Engineer: The target is hydroxyisourate hydrolase from Alicyclobacillus.

Target sequence: MGDRDMMSGCITTHILDLAQGLPAGGIEVELWRLVPQREPYRVCKCRTGPDGRPPQPLSEGHAIETGEYEIVLHTKAYYAATGGLFSAETIFPVARVRFHINDPSQHYHIPVLITPSSFTAYRGS

Starting nanobody, numbered sequentially along the chain: QVQLQESGGGLVQAGGSLRLSCAASGSIDDDHMLGWYRQAPGKQREFVAISEKYPTVIAGSVKGRFTISRDNAKNTVYLQMNSLEPEDTAVYYCNVMNRDKSYWGQGTQVTVSA

The predicted pose of the binder on its target:
């Protein structure tokens, strides 16, 4: 029972571009694992599809461990690519969202809402 | 196909209040993000407020003055605008975003006189 629950867990995200009112397609996303007293390491790197979602979960199953993770979004590069109009307003080279996993068998969906000058992250469903 | 109809705009004196409504026709569930944008003459459309199932995000320029809410039973999202200033004058648009689509209303004019 517990092993089956852990194998069903995943980490997902969904990036929405509030400045344009649409999903953030083509933004580069990274997931990092942070282990105390060790160098962080990157679990994955991908780009979102047209729907603002990575094509696969950022991590899933037994690969997920209890502890700290960080989502890194390349927001400045994304806004620079959208025709350049917003690039002068971008103040974050990247957006970083650190979160803690207590139960690797759960689905951790972390949407991020972005503008050139802000970002908001929360645990979604 | 989601169609959106805004209402509640009009002329108001500075310091006054308005409540905008946006009625959605079609299928909307909890995963849809509903929001408000505005466009003043000669300016780009800008974000005002958005509501998702759990958190609400409000633009800094109107934080503390505007409040967004939704009534899923009525497929309606509201924008309560208090302490209005002339700089809030704009056409206000309702927006619904889902996985890969964004839908817009026709807009409602808000005019704030000094």
């Amino acid at each position: 029972m517990g092993d089956r629950d852990m194998m069903s867990g995943c980490i997902t995200t969904h990036i929405l571009d509030l400045a344009q009112g649409l999903p953030a397609g083509g933004i580069e996303v990274e997931l990092w694992r942070l282990v105390p007293q060790r160098e962080p390491y990157r679990v994955c790197k991908c780009r979102t599809g047209p729907d603002g979602r990575p094509p696969q979960p950022l991590s899933e199953g037994h690969a997920i461990e209890t502890g700290e993770y960080e989502i890194v979004l390349h927001t400045k590069a994304y806004y620079a690519a959208t025709g350049g109009l917003f690039s002068a307003e971008t103040i974050f080279p990247v957006a970083r969202v650190r979160f803690h996993i207590n139960d690797p068998s759960q689905h951790y969906h972390i949407p991020v809402l972005i503008t050139p000058s802000s970002f908001t992250a929360y645990r979604g469903s | 196909q989601v169609q959106l109809q805004e209402s509640g705009g009009g002329l108001v004196q500075a310091g006054g209040s308005l409540r905008l409504s946006c009625a959605a026709s079609g299928s909307i569930d909890d995963d849809h993000m509903l929001g408000w944008y505005r466009q003043a003459p000669g300016k780009q459309r800008e974000f005002v407020a958005i509501s998702e199932k759990y958190p609400t995000v409000i633009a800094g320029s109107v934080k503390g003055r505007f409040t967004i809410s939704r009534d899923n039973a009525k497929n309606t999202v509201y924008l309560q605008m208090n302490s209005l200033e002339p700089e809030d004058t704009a056409v206000y648009y309702c927006n619904v975003m889902n996985r890969d689509k964004s839908y817009w209303g026709q807009g409602t004019q808000v005019t704030v006189s000094a």

Analyst: Every structure and binding outcome here is computed, and none is measured.

Engineer: Is predicted binding up, down or flat after V57N in the binder's CDR2?

Analyst: Flat. Val57 rests against the target's Leu113 and Thr120, while the polar asparagine finds no lasting partner. Binder Arg99 gains a backbone hydrogen bond to target His14, which may compensate. The starting design remains the incumbent.

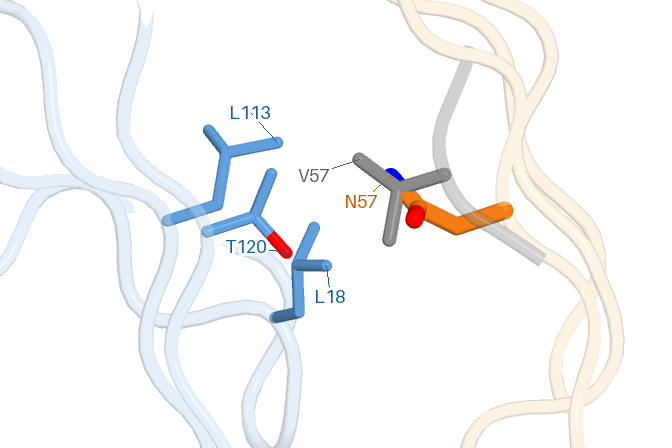
V57N beside target Leu18, Leu113 and Thr120, with the old side chain gray, the new one orange and target residues blue. Throughout, dashed lines are the polar contacts of just the one model drawn; some don't hold up in repeat predictions, and the text doesn't count them.

Engineer: Would a mutant with D100G and S102D, both in CDR3, be expected to lose grip?

Analyst: Yes, its predicted grip loosens sharply. In the incumbent, Asp100 lies against target Asp51, and Ser102 hydrogen-bonds to the backbone of target Gly21 and contacts Leu22. The mutant has no reliable placement. A charge beside that leucine or a floppier loop could be responsible.

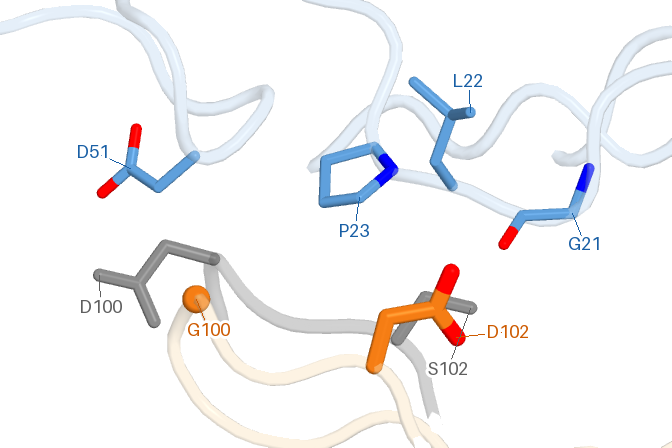
D100G and S102D laid onto the earlier design's pose, with target Gly21, Leu22, Pro23 and Asp51.

Engineer: Does pairing D31G in CDR1 with S102M lose or gain predicted affinity?

Analyst: It loses affinity. Asp31 has no stable target contact to give up, whereas methionine removes the Ser102 hydroxyl and adds bulk near target Gly21 and Leu22. Crowding is plausible, but the mutant's position is uncertain and neither mutation can be blamed alone.

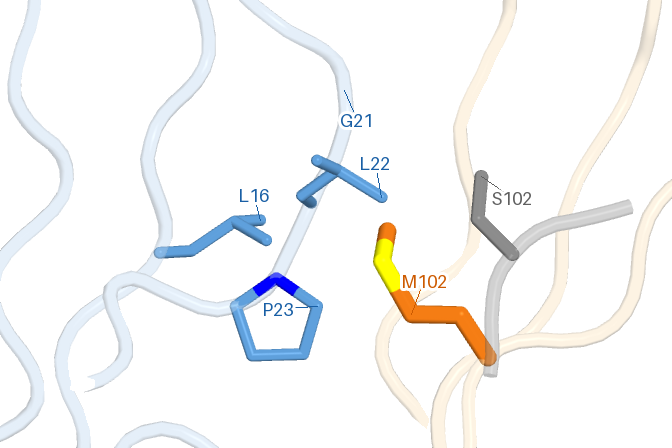
S102M with target Leu16, Gly21, Leu22 and Pro23.

Engineer: Does R99N in CDR3 weaken or strengthen the modelled association?

Analyst: It does neither. Arg99 sits near the target's Arg53, another positive charge. Asparagine removes that pairing but only skims the surface around Pro23 and Pro50 to Arg53. Neutralizing the position is apparently not enough, and the starting design stays.

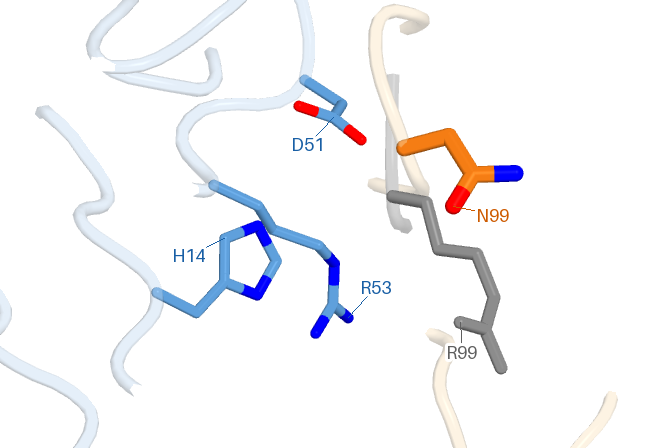
R99N with target His14, Asp51 and Arg53.

Engineer: With D31Y and M33Y in CDR1, is computed binding up, down or flat?

Analyst: Up by a large margin, making this the incumbent. Tyr33 preserves methionine's contacts with target Leu16 and Leu113 and adds a hydrogen bond to target Tyr122. Its ring suits the leucines while its hydroxyl serves a polar partner. Binder Met97 also reaches Leu16 now. Tyr31, like the aspartate, makes no consistent contact, so Tyr33 is the likelier cause, though the mutations come together.

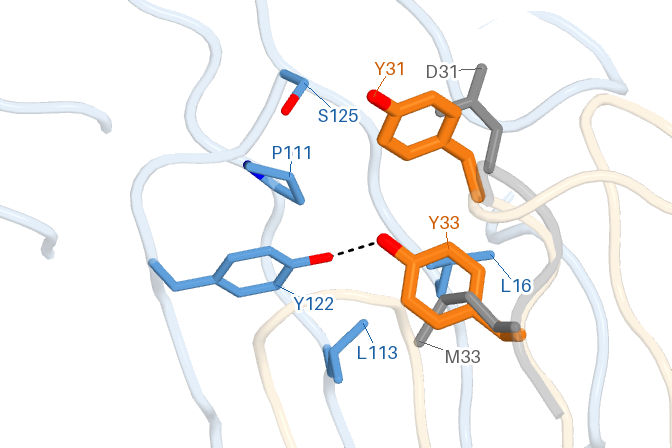
M33Y and D31Y with target Leu16, Pro111, Leu113, Tyr122 and Ser125.

Engineer: If Y33R were combined with N98R in CDR3, would the predicted grip loosen?

Analyst: Yes, greatly. Arg33 touches target Leu16 and hydrogen-bonds to His14, but gives up Leu113 and Tyr122 and brings its charge near target Arg53. Asn98 grazes target His14 and Pro23, while Arg98 holds nothing consistently. The new hydrogen bond seems poor compensation for the ring.

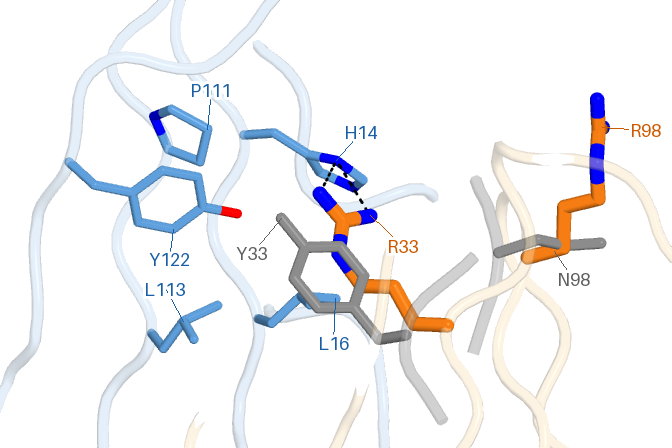
Y33R and N98R with target His14, Leu16, Pro111, Leu113 and Tyr122.

Engineer: Tell me whether Y33D alone is predicted to lose or gain affinity against the incumbent.

Analyst: It loses a great deal. Tyrosine spans the target's Leu16, Leu113 and Tyr122, and with aspartate the binder has no dependable placement. A short, charged side chain presumably cannot cover those leucines and is costly to bury. This single mutation shows how much position 33 matters.

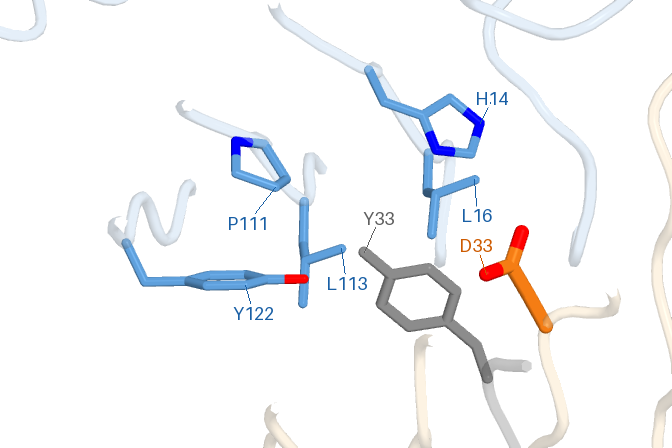
Y33D with target His14, Leu16, Pro111, Leu113 and Tyr122.

Engineer: Do E52W and Y54T in CDR2 weaken or strengthen the computed association?

Analyst: They weaken it. Trp52 hydrogen-bonds to target Tyr122, as Glu52 does, and also leans on it. Thr54 loses tyrosine's hydrogen bond to target Ser125, although binder Lys53 picks one up there, and binder Met97 slips off target Leu16. Shortening residue 54 may be the cost, but tryptophan's bulk could also contribute.

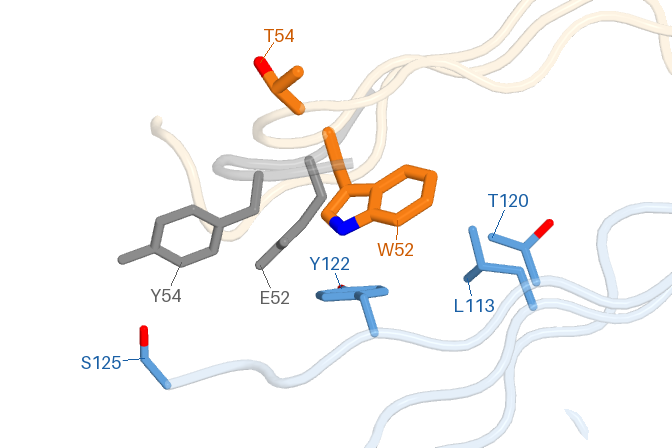
E52W and Y54T with target Leu113, Thr120, Tyr122 and Ser125.

Engineer: Up, down or flat for predicted binding after R99G?

Analyst: Up, and this mutant becomes the incumbent. Arg99 only brushes target His14, Pro23, Asp51 and Arg53, and glycine keeps similarly faint contacts, minus Arg53. That hardly explains the gain. Since asparagine also removed the charge without helping in the starting design, glycine's small size or backbone freedom may be what counts.

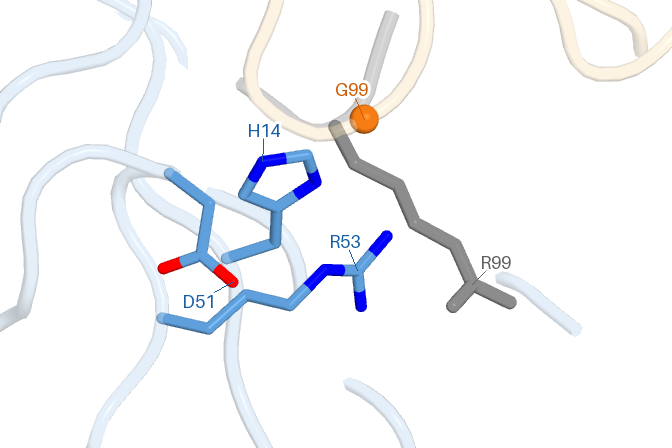
R99G with target His14, Asp51 and Arg53.

Engineer: Would Y33S together with Y54F lose grip in the model?

Analyst: Yes, the modelled grip loosens. Ser33 just reaches target Leu16, abandoning Leu113 and Tyr122. Tyr54 lies along target Tyr122 and Gly124, but Phe54 merely grazes Ser125. Binder Glu52 gains contact with Leu113, while Tyr31 leaves Ser125. Serine is probably too small to replace the ring, though the lost hydroxyl at 54 may matter too.

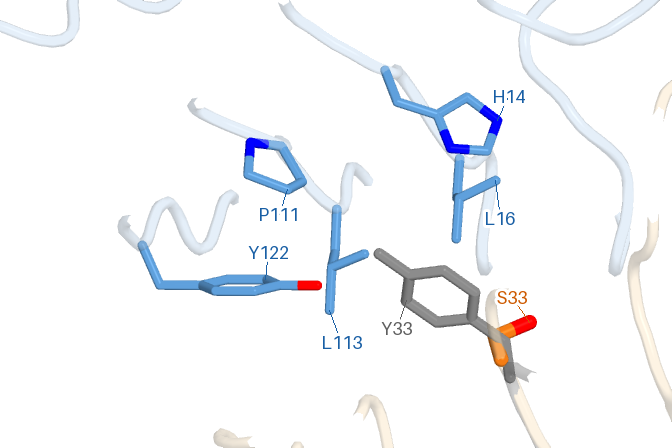
Y33S with target His14, Leu16, Pro111, Leu113 and Tyr122.

Engineer: Does M97I in CDR3 lose or gain computed affinity?

Analyst: Neither. Isoleucine retains methionine's contacts with target Leu16, Gly21 and Leu22 and adds Pro23, while binder Tyr54 comes away from target Tyr122. This nonpolar patch seems to accept either hydrophobic shape. The incumbent keeps Met97.

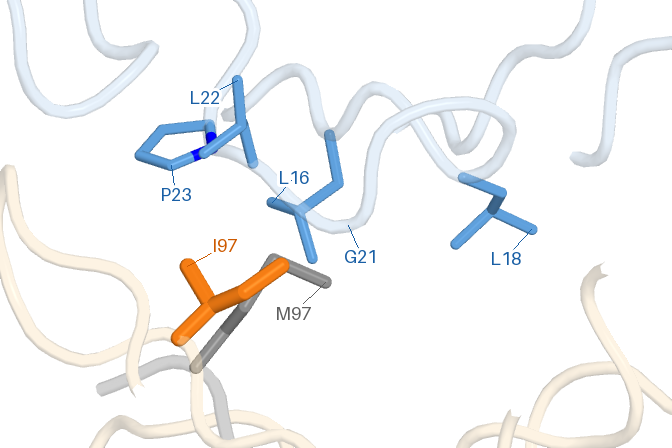
M97I with target Leu16, Leu18, Gly21, Leu22 and Pro23.

Engineer: Is the association predicted to weaken or strengthen with Y33L and Y54R?

Analyst: It weakens severely. Leu33 holds target Leu16 but misses Leu113 and cannot hydrogen-bond to Tyr122. Arg54 loses the ring's contacts with target Tyr122 and Gly124 and settles nowhere. Hydrophobicity alone may be insufficient at 33, although the two losses cannot be separated.

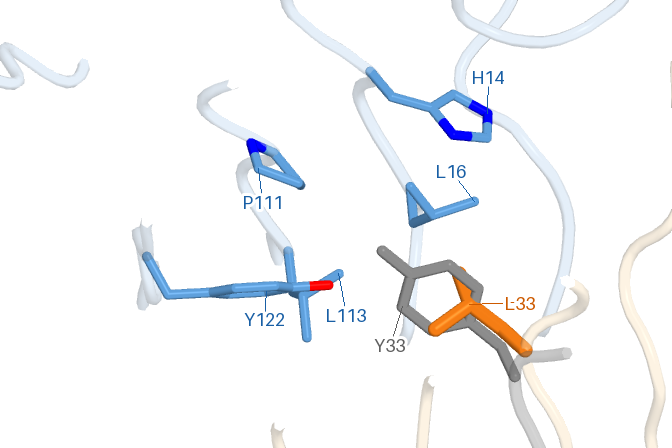
Y33L with target His14, Leu16, Pro111, Leu113 and Tyr122.

Engineer: After Y31M, is modelled binding up, down or flat?

Analyst: Flat. In the incumbent, Tyr31 rests on target Ser125. Methionine only skirts Arg53, His109 and Ser125, and binder Tyr54 loses its contact with target Tyr122. Tyr31 stays, but its apparent dispensability supports Tyr33 as the main source of the earlier predicted gain.

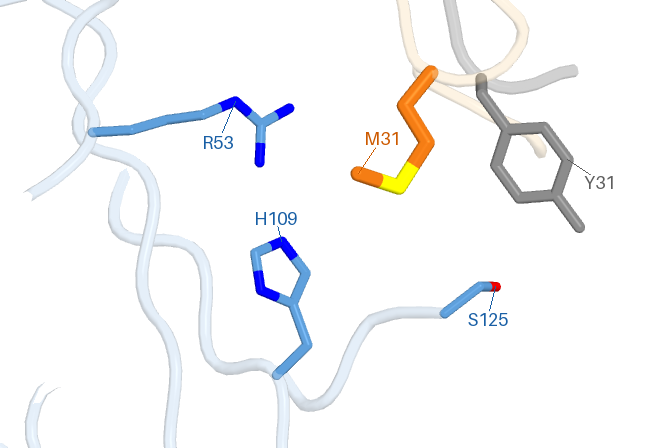
Y31M with target Arg53, His109 and Ser125.

Engineer: Would P55I in CDR2, paired with D100K, be expected to lose grip?

Analyst: No, its predicted grip tightens, and both mutations enter the incumbent. Pro55 contacts target Leu113 and Tyr122, whereas Ile55 lies against Thr120 and Tyr122. Asp100 sits against the target's negative Asp51, while Lys100 lightly touches Pro23, Pro50 and Asp51. Better nonpolar fit and relief of charge repulsion are both plausible, and neither mutation is tested alone.

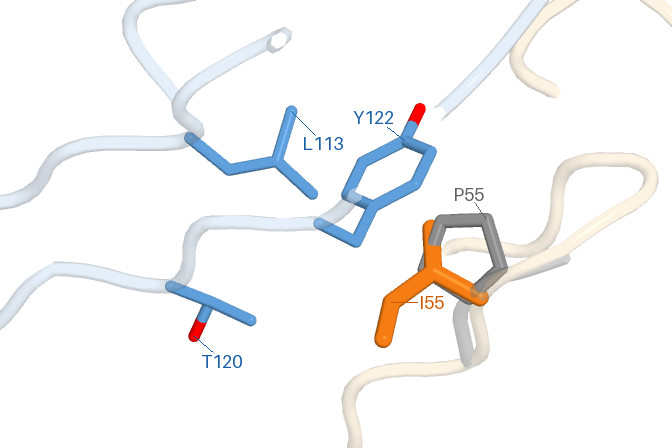
P55I with target Leu113, Thr120 and Tyr122.

Engineer: Tell me whether Y31R with I55L loses or gains predicted affinity.

Analyst: Neither gain nor loss. Arg31 grazes target Ser125, just as Tyr31 now does. Leu55 keeps target Thr120 and Tyr122 and adds Leu113, while binder Tyr54 loses its hydrogen bond to Ser125. Either branched hydrophobic residue appears to suit position 55, and the incumbent stands.

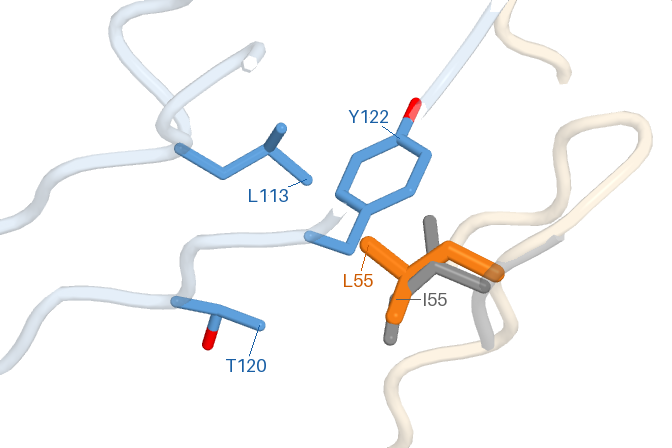
I55L with target Leu113, Thr120 and Tyr122.

Engineer: Do L34M in CDR1 and S102G weaken or strengthen the modelled association?

Analyst: They do neither, so both are left out. Residue 34 does not engage the target in either form. Gly102 gives up serine's hydrogen bond to target Gly21 and only skims Gly21, Leu22 and Pro23. Meanwhile binder Tyr31 settles against target His14 and hydrogen-bonds to it and His109, perhaps offsetting the loss. Serine's bond therefore looks replaceable.

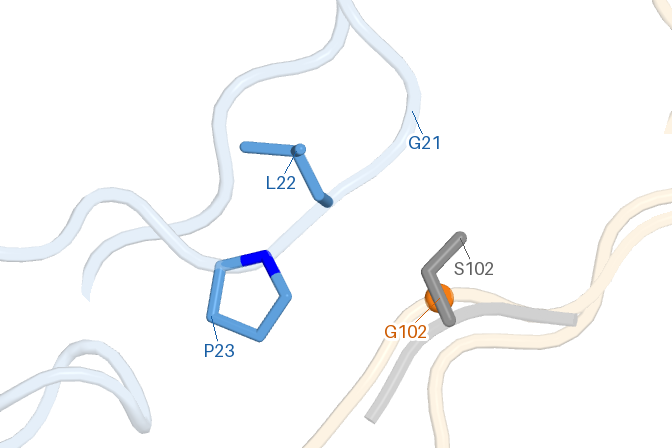
S102G with target Gly21, Leu22 and Pro23.

Engineer: Is predicted binding up, down or flat with Y33R and G99E?

Analyst: Far down. Arg33 again hydrogen-bonds to target His14 and touches Leu16, surrendering Leu113 and Tyr122. Glu99, like glycine, makes only glancing contacts, including with target Asp51 and Arg53. Elsewhere, binder Ile55 leaves Thr120, Ser102 leaves Leu22, and Asn95 loses its hydrogen bond to the Gly21 backbone. Losing Tyr33 probably unsettles the wider interface, though glutamate may share the blame.

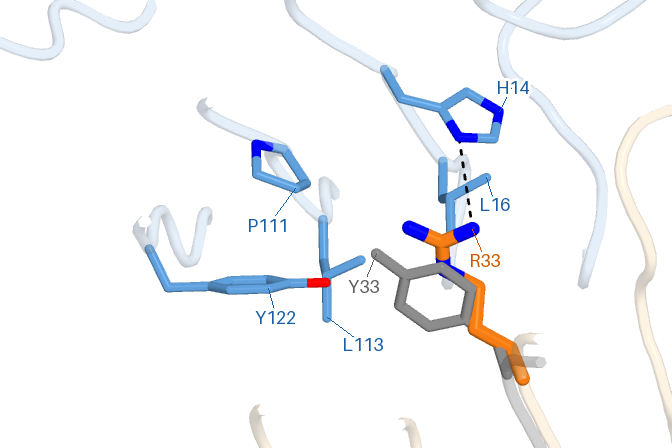
Y33R with target His14, Leu16, Pro111, Leu113 and Tyr122.

Engineer: Which design is best overall?

Analyst: The one carrying D31Y, M33Y, P55I, R99G and D100K. It is predicted to bind far better than the start, and its interface is modelled with confidence.

Final sequence: QVQLQESGGGLVQAGGSLRLSCAASGSIDDYHYLGWYRQAPGKQREFVAISEKYITVIAGSVKGRFTISRDNAKNTVYLQMNSLEPEDTAVYYCNVMNGKKSYWGQGTQVTVSA

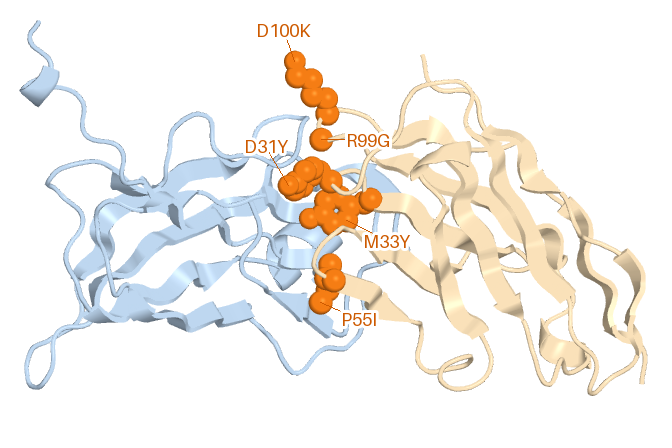
The whole final complex, with the target pale blue, the binder pale orange and side chains that differ from the start as orange spheres.

Engineer: What does this target want from a binder?

Analyst: Above all, the predictions favor tyrosine at binder position 33, covering target Leu16 and Leu113 and hydrogen-bonding to Tyr122. Around that same target tyrosine, they favor keeping the binder's Glu52 as a hydrogen-bond partner, Tyr54 extending to Gly124 and Ser125, and isoleucine or leucine at 55.

The target's stretch from Leu16 to Leu22 carries the other side of the interface. Binder framework residues Tyr37, Phe47 and Trp104, with Ile50, cover Leu18 and Gly21, while Tyr37 and Asn95 hydrogen-bond to the target backbone. These positions are never varied, so their support comes from contacts alone. Nearby, the predictions favor methionine or isoleucine at 97 and a small residue at 102. Near target Asp51 and Arg53, they favor glycine at 99 and, less certainly, lysine at 100. Position 31 tolerates several kinds of side chain.

They argue most firmly against a charged or smaller replacement for Tyr33. Replacing Tyr54, or putting an acidic or bulky residue at 102, also looks unfavorable, though that evidence comes only from paired mutations.